Side-chain edits to an antibody Fv against a DUF6894 protein

A phenylalanine set among the acidic residues of a helix marked the binding site on the target, a DUF6894 domain-containing protein from Hyphomicrobiales. All structures and effects came from comparing computed interfaces, and none was measured.

Target sequence: MPRFYFNLVTGSGVVVDPEGTELATLDEARSEAIFDARTLMSEAVLRGRDISDQQIHICDDAGTLLAIVGFGDAIRRCE

Starting Fv: VH: QVQLVQSGAEVKKPGASVKVSCKAFGYTFTDHYIHWVRQAPGQGLEWVGWIDPDDGDTRYAQKFQGRVTMTRDTSISTAYMELSRLRSDDTAVYYCARMGPLRGRALGSWGQGTMVTVSS VL: DIQMTQSPSSVSASVGDRVTIACQASQYIDAFLNWYQQRPGKAPQLLIYAARFLQSGVPSRFSGSGSGTDFTLTINSLQPEDFATYYCQQHSYDSSTFGGGTKLEIK

The two are predicted to dock like this:
């Protein structure tokens, strides 16, 4: 199975994923990143923080960027 | 390679305190919370609390509020848990575990555990 | 605090069997549920995170499902090394709660 690395990109820097995750497809990796983004946003809201400008960068073993999941794109905003 | 290495076993008398250490390797120590989880002999896992090594913020299970203190020393990538006013029912293996900011905020890496025995 | 009720508390099964372990939360927790394996005398190890994703190195015979309040861990084609105790765990911002554990005995 391919291994995907999920790096968290914040305003202050990058939290590097040192382990990676074996997943069958990039679509599964996106689904995990969307869940993680929503998890982090829900915790931030409880602390009175808006972190919707953060991103998760999904990379392969070589560090190649495969996808970006923006936190703001992981939720649907109401009008 | 992510690794958490804990201090050695402790034998204490009731009323004493114990301080367990957890040294982190293979990642940026301040980027990940450290949880403490204990297990009494023959029993299940019990959450004690967490510390954010970045700013020192903590949360403790209500059962331990007032008796537990979690600290860290970022210069040596080490977290500590101190439990005071020990009772015999505090006898347990105490684990530290690293919570990722991602992956369901699961405890992906665990220390080897520290046996704390409280007996008269 | 959220209570995690895990069932059964123990199960005996043969190599090759399919085993299902249940975990129920006292309130809605979406998919904020993780599964751990603990072999005798060892520290727990993460098996499944976010209800369904396998941790690196975990064999594909393990699977997780569920959301909301009802979750399951399934082991297909049980192996001798699967003899262990299994715990579910929920995480919220202020706390974390483990289930009572399920001891899996292989005959």
């Amino acid at each position: 199975m391919p291994r995907f690395y999920f790096n968290l990109v914040t305003g202050s820097g990058v939290v590097v994923d040192p382990e990676g995750t074996e997943l069958a497809t990039l679509d599964e990796a996106r689904s995990e990143a969307i869940f993680d983004a929503r998890t982090l946003m829900s915790e931030a809201v409880l602390r009175g923080r808006d972190i919707s400008d953060q991103q998760i960068h999904i990379c392969d073993d070589a560090g190649t960027l495969l996808a970006i999941v923006g936190f703001g794109d992981a939720i649907r905003r109401c009008e | 390679q992510v690794q958490l290495v804990q201090s050695g076993a402790e034998v204490k008398k009731p009323g004493a305190s114990v301080k367990v250490s957890c040294k982190a390797f293979g990642y940026t120590f301040t980027d990940h919370y450290i949880h403490w989880v204990r297990q009494a002999p023959g029993q299940g896992l019990e959450w004690v609390g967490w510390i954010d090594p970045d700013d020192g913020d903590t949360r403790y299970a209500q059962k331990f509020q007032g008796r537990v203190t979690m600290t860290r020393d970022t210069s040596i990538s080490t977290a500590y848990m101190e439990l005071s006013r020990l009772r015999s029912d505090d006898t347990a293996v105490y684990y530290c575990a690293r919570m990722g900011p991602l992956r369901g905020r699961a405890l992906g890496s665990w220390g080897q555990g520290t046996m704390v025995t409280v007996s008269s | 605090d959220i209570q995690m009720t895990q069932s059964p508390s123990s199960v005996s099964a043969s190599v090759g069997d399919r085993v299902t372990i249940a975990c129920q939360a006292s309130q809605y927790i979406d998919a904020f549920l993780n599964w751990y394996q603990q072999r005798p005398g060892k520290a727990p190890q993460l098996l499944i995170y976010a209800a369904r994703f396998l941790q690196s190195g975990v064999p594909s015979r393990f699977s997780g499902s569920g959301s909301g309040t009802d979750f399951t861990l399934t082991i297909n084609s049980l192996q001798p090394e699967d003899f262990a105790t299994y715990y579910c765990q929920q995480h919220s911002y202020d706390s974390s709660t483990f289930g009572g554990g399920t001891k899996l005995e292989i005959k």

Numbering was sequential along each chain. Binder residues carry the prefix VH or VL, and unprefixed residues belong to the target. Each candidate was built on the incumbent, the best design so far.

When introduced into CDR-H3, VH R103G impaired predicted binding. The arginine had formed a salt bridge with D17 and hydrogen bonds to T21 and the G20 backbone, while its own backbone bonded to D36. With glycine, the Fv could not be placed reliably, suggesting that this acidic loop needed a long, positive partner.

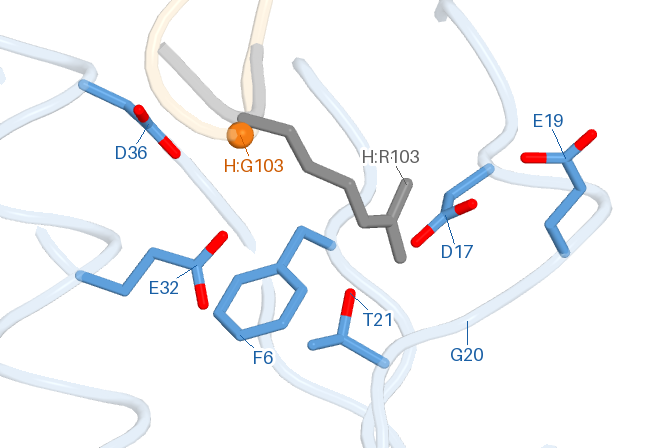
VH R103G is shown near D17, G20, T21 and D36, with the old side chain gray, the new one orange and target residues blue. Only one of the repeated predictions is pictured each time, with dashes for its possible hydrogen bonds; the text counts only contacts that most of the models share.

With VL H91Y included, the binder was predicted to track the incumbent closely. Both residues at this CDR-L3 position hydrogen-bonded to the helical E43, and tyrosine also packed against it. Either polar ring apparently served, and histidine was retained.

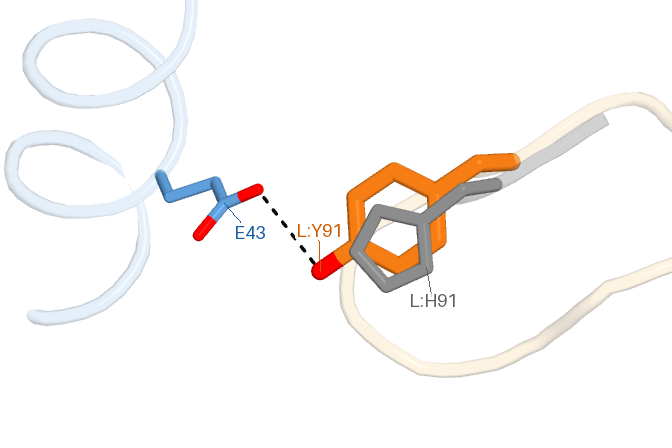
VL H91Y is shown beside E43.

Relative to the incumbent, VH L102H with VL F32Y made the modelled interaction stronger, and both were carried forward. In CDR-H3, leucine had rested against F6, D36 and I56, whereas histidine lay against D17, perhaps a better match for the acidic surroundings. In CDR-L1, tyrosine kept the packing with F35 and T39 and added a hydrogen bond to T39. Among other shifts, VH Y27 reached P18 and VH P101 reached L40. This candidate alone could not separate the two edits.

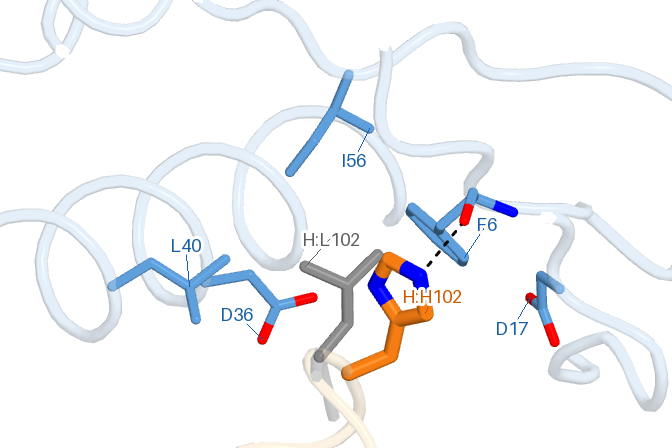
VH L102H is shown with F6, D17, D36, L40 and I56.

In the VL H91S variant, the predicted interaction was greatly weakened, and no dependable binding mode emerged. The histidine had no persistent target contact in this incumbent, so direct contacts did not explain the loss. Since tyrosine had been tolerated, a bulky ring may have supported the neighbouring loops.

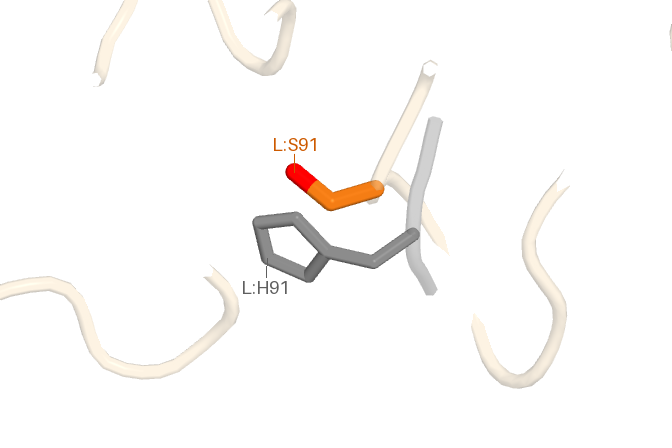
VL H91S is shown with no target residue near enough to draw.

Introducing VH R105T severely impaired predicted binding. This CDR-H3 arginine had lain along T39, L40 and E43 and formed a salt bridge with E43. The variant's placement was uncertain, probably because short, neutral threonine supplied neither the reach nor the charge.

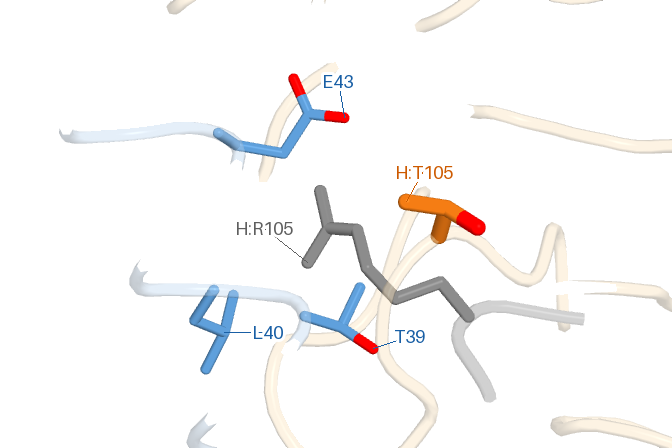
VH R105T is shown with T39, L40 and E43.

With VH S109G and VL Y49R included, the binder was expected to underperform the incumbent. Glycine removed a CDR-H3 hydrogen bond to E19, and arginine replaced the framework tyrosine's packing and hydrogen bond at E32 with a salt bridge. VL F53 gained helix contacts, but VH P101 left L40 and VL Y32 lost its bond to T39. The new charge pair apparently did not compensate, although neither edit was tested alone.

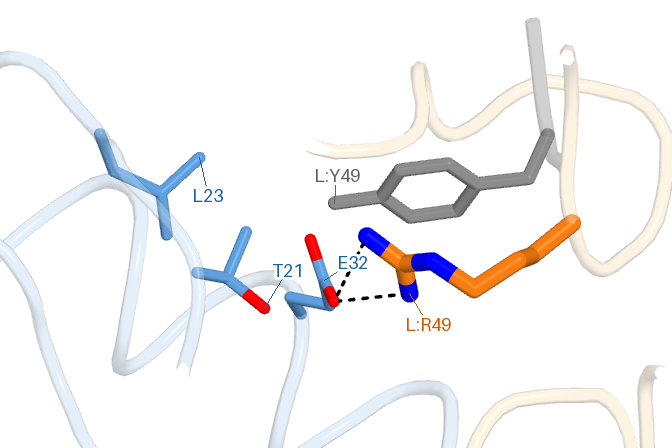
VL Y49R is shown with T21, L23 and E32.

Compared with the incumbent, the reversion VL Y32F made the computed interaction neither stronger nor weaker. The ring still met F35 and T39, and only its hydrogen bond to T39 disappeared. The hydroxyl therefore seemed dispensable, pointing to VH L102H as the main source of the earlier gain. Tyrosine stayed in place.

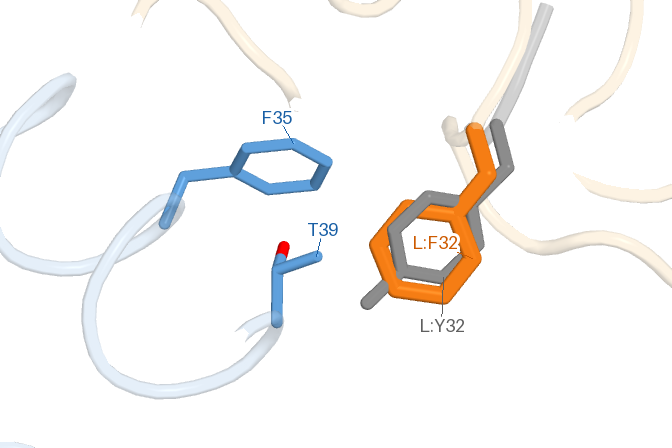
VL Y32F is shown against F35 and T39.

In the VH D31E variant, the modelled interaction was weakened. Both acids at this CDR-H1 position touched the strand residue V15, and VL F53 gained a contact with E32, so the contacts left the cost of the longer side chain unexplained.

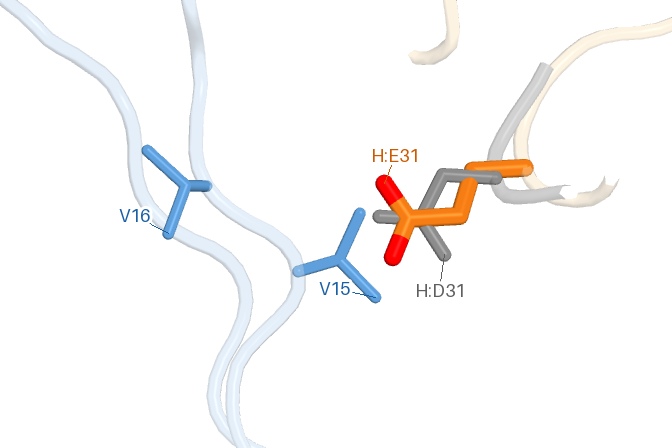
VH D31E is shown beside V15 and V16.

When introduced together, VH Y27A and VL S56Y sharply impaired predicted binding. Alanine in CDR-H1 still touched P18. In CDR-L2, tyrosine lay against R3 and E22 but lacked serine's hydrogen bond to the E22 backbone. VH H102 gained contact with D36, while VH G104 lost its backbone bond to that residue. The lost hydrogen bonds may have mattered, but the damage could not be assigned to either edit.

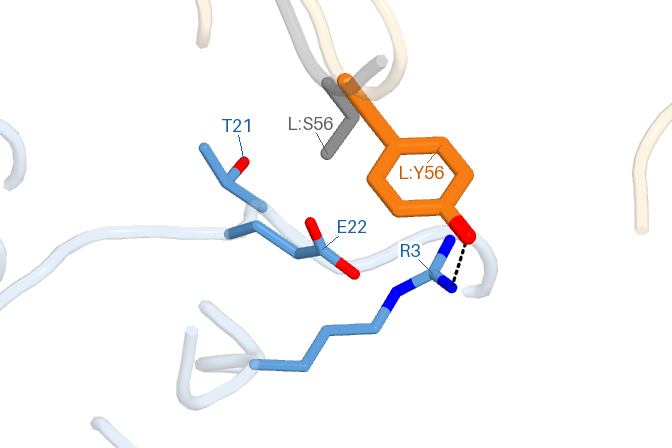
VL S56Y is shown with R3, T21 and E22.

As long as it carried VH Y27G and VH D31E, the binder was predicted to trail the incumbent. Glycine gave up P18, while glutamate stayed on V15. VH V2, VH R98 and VH S109 all lost contact with E19, and new polar contacts to R47 and T21 apparently did not make up the difference. Because VH D31E had been unfavorable alone, the glycine's share remained unclear.

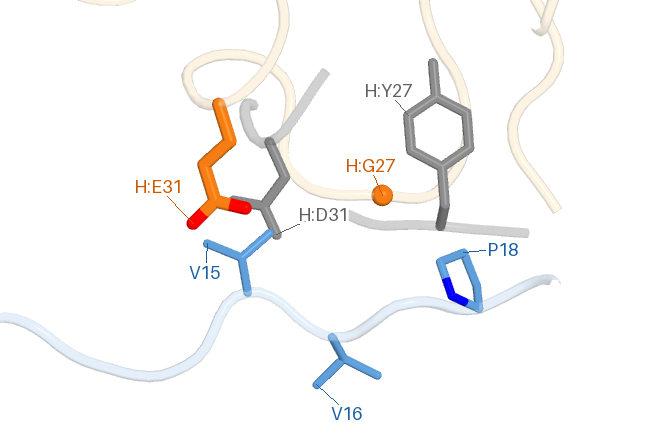
VH D31E and VH Y27G are shown with V15, V16 and P18.

Relative to the incumbent, VH R98H made the predicted interaction stronger, and it was carried forward. At the base of CDR-H3, a salt bridge to E19 gave way to a glancing contact. Meanwhile, VH H32 settled against P18, VH Y33 hydrogen-bonded to R47 and VL Y49 met T21, although VH R105 left T39. The smaller side chain may have allowed a better overall fit, worth more than the charge pair.

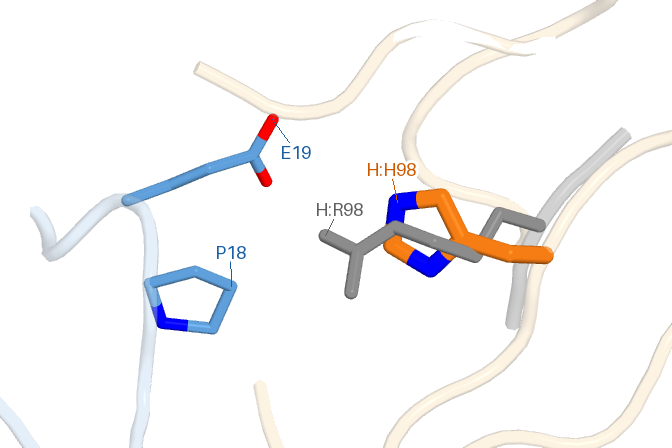
VH R98H is shown beside P18 and E19.

In the VL F53Y variant, the computed interaction was preserved, and the incumbent stood. Phenylalanine in CDR-L2 had packed against L23 and E32, whereas tyrosine only brushed these residues, E28 and S31. A hydrogen bond from VL S56 to R3 also disappeared. Close ring packing here appeared to contribute little.

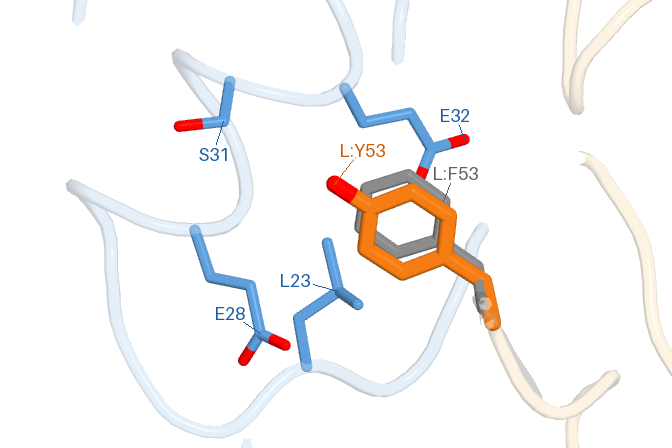
VL F53Y is shown with L23, E28, S31 and E32.

Introducing VH Y33E with VH G104K greatly impaired predicted binding and left no trustworthy model of the complex. The CDR-H1 tyrosine had hydrogen-bonded to R47, and the CDR-H3 glycine backbone to D36. Lysine may have crowded that close approach to the helix, but its effect could not be separated from the loss of tyrosine.

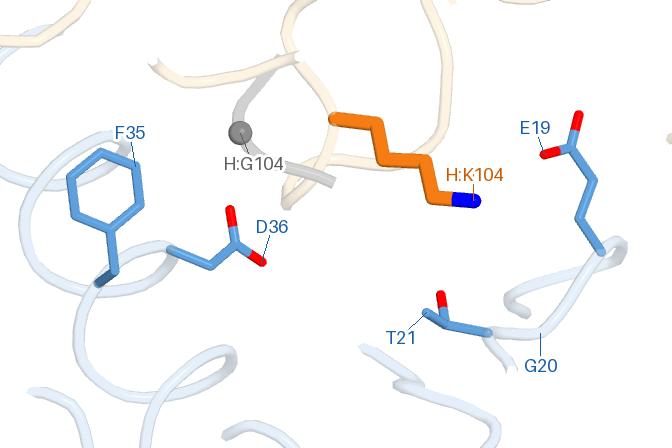
VH G104K is shown with E19, G20, T21, F35 and D36.

With VH R105I and VL Y93E included, the binder was expected to fall far below the incumbent, and its position on the target became uncertain. Arginine had contacted L40 and paired with E43, while the CDR-L3 tyrosine had covered E43 and R47 and hydrogen-bonded to R47. Removing a positive charge and adding a negative one near E43 was plausibly unfavorable, consistent with VH R105T, although neither edit was isolated.

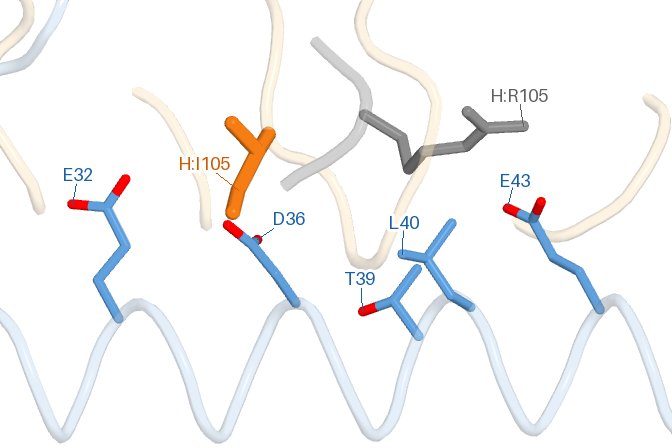
VH R105I is laid onto the earlier design's pose, with E32, D36, T39, L40 and E43.

Against the incumbent, VL F53M made the modelled interaction stronger, and it was kept. Methionine only grazed L23 and E32, where phenylalanine had packed, and the contacts of VL Y49 with T21 and VL S56 with R3 were lost. The contacts did not account for the gain. Given the neutral result with tyrosine, a flexible chain may have been easier to accommodate than either ring.

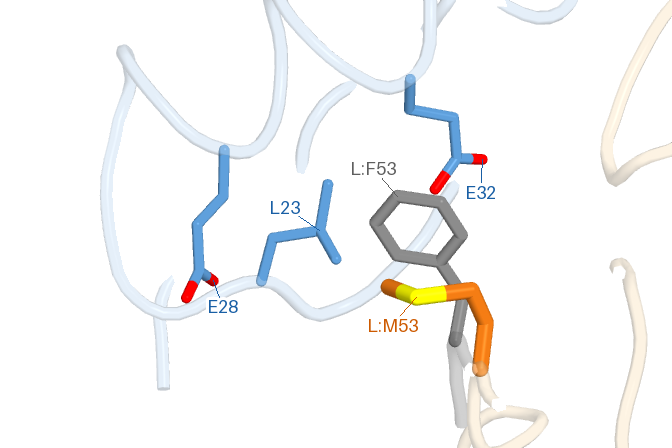
VL F53M is shown with L23, E28 and E32.

The best design overall combined VH R98H, VH L102H, VL F32Y and VL F53M. It was predicted to bind far better than the starting Fv, with a confidently modelled interface.

Final Fv: VH: QVQLVQSGAEVKKPGASVKVSCKAFGYTFTDHYIHWVRQAPGQGLEWVGWIDPDDGDTRYAQKFQGRVTMTRDTSISTAYMELSRLRSDDTAVYYCAHMGPHRGRALGSWGQGTMVTVSS VL: DIQMTQSPSSVSASVGDRVTIACQASQYIDAYLNWYQQRPGKAPQLLIYAARMLQSGVPSRFSGSGSGTDFTLTINSLQPEDFATYYCQQHSYDSSTFGGGTKLEIK

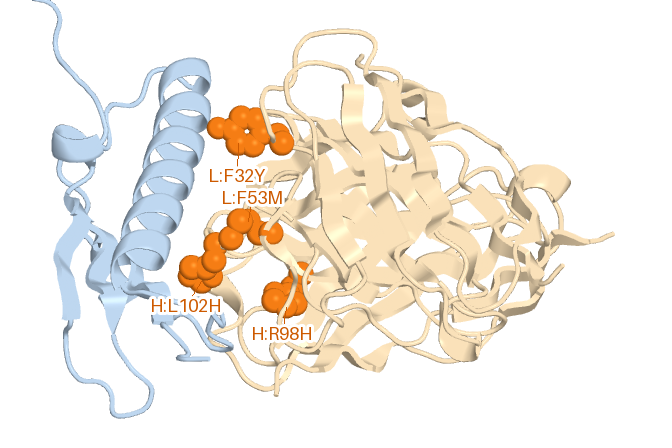
The final complex is shown with the target pale blue, the binder pale orange and the side chains that differ from the start as orange spheres.

Taken together, the predictions favored a CDR-H3 that bridged the target's acidic loop and helix. This called for arginine at VH 103 facing D17 and E19, arginine at VH 105 facing E43, and probably glycine at VH 104 against D36. Histidine suited VH 102, where it finally contacted F6 and D17 and bonded to the F6 backbone, while VH P101 covered the hydrophobic L8, V15 and L40. Along the helix, the favored design placed rings at VL 32 on F35 and T39, VL 49 on E32, and VL 91 and VL 93 around E43. Histidine was preferred at VH 98, methionine at VL 53 and aspartate at VH 31.

The predictions disfavored shortening the arginines at VH 103 or VH 105, shrinking VL 91 and lengthening VH 31. Paired edits also cautioned, less specifically, against removing the tyrosines at VH 27, VH 33, VL 49 and VL 93 or the hydrogen-bonding serines at VH 109 and VL 56. An added salt bridge or hydrogen bond was not in itself a sign of stronger predicted binding.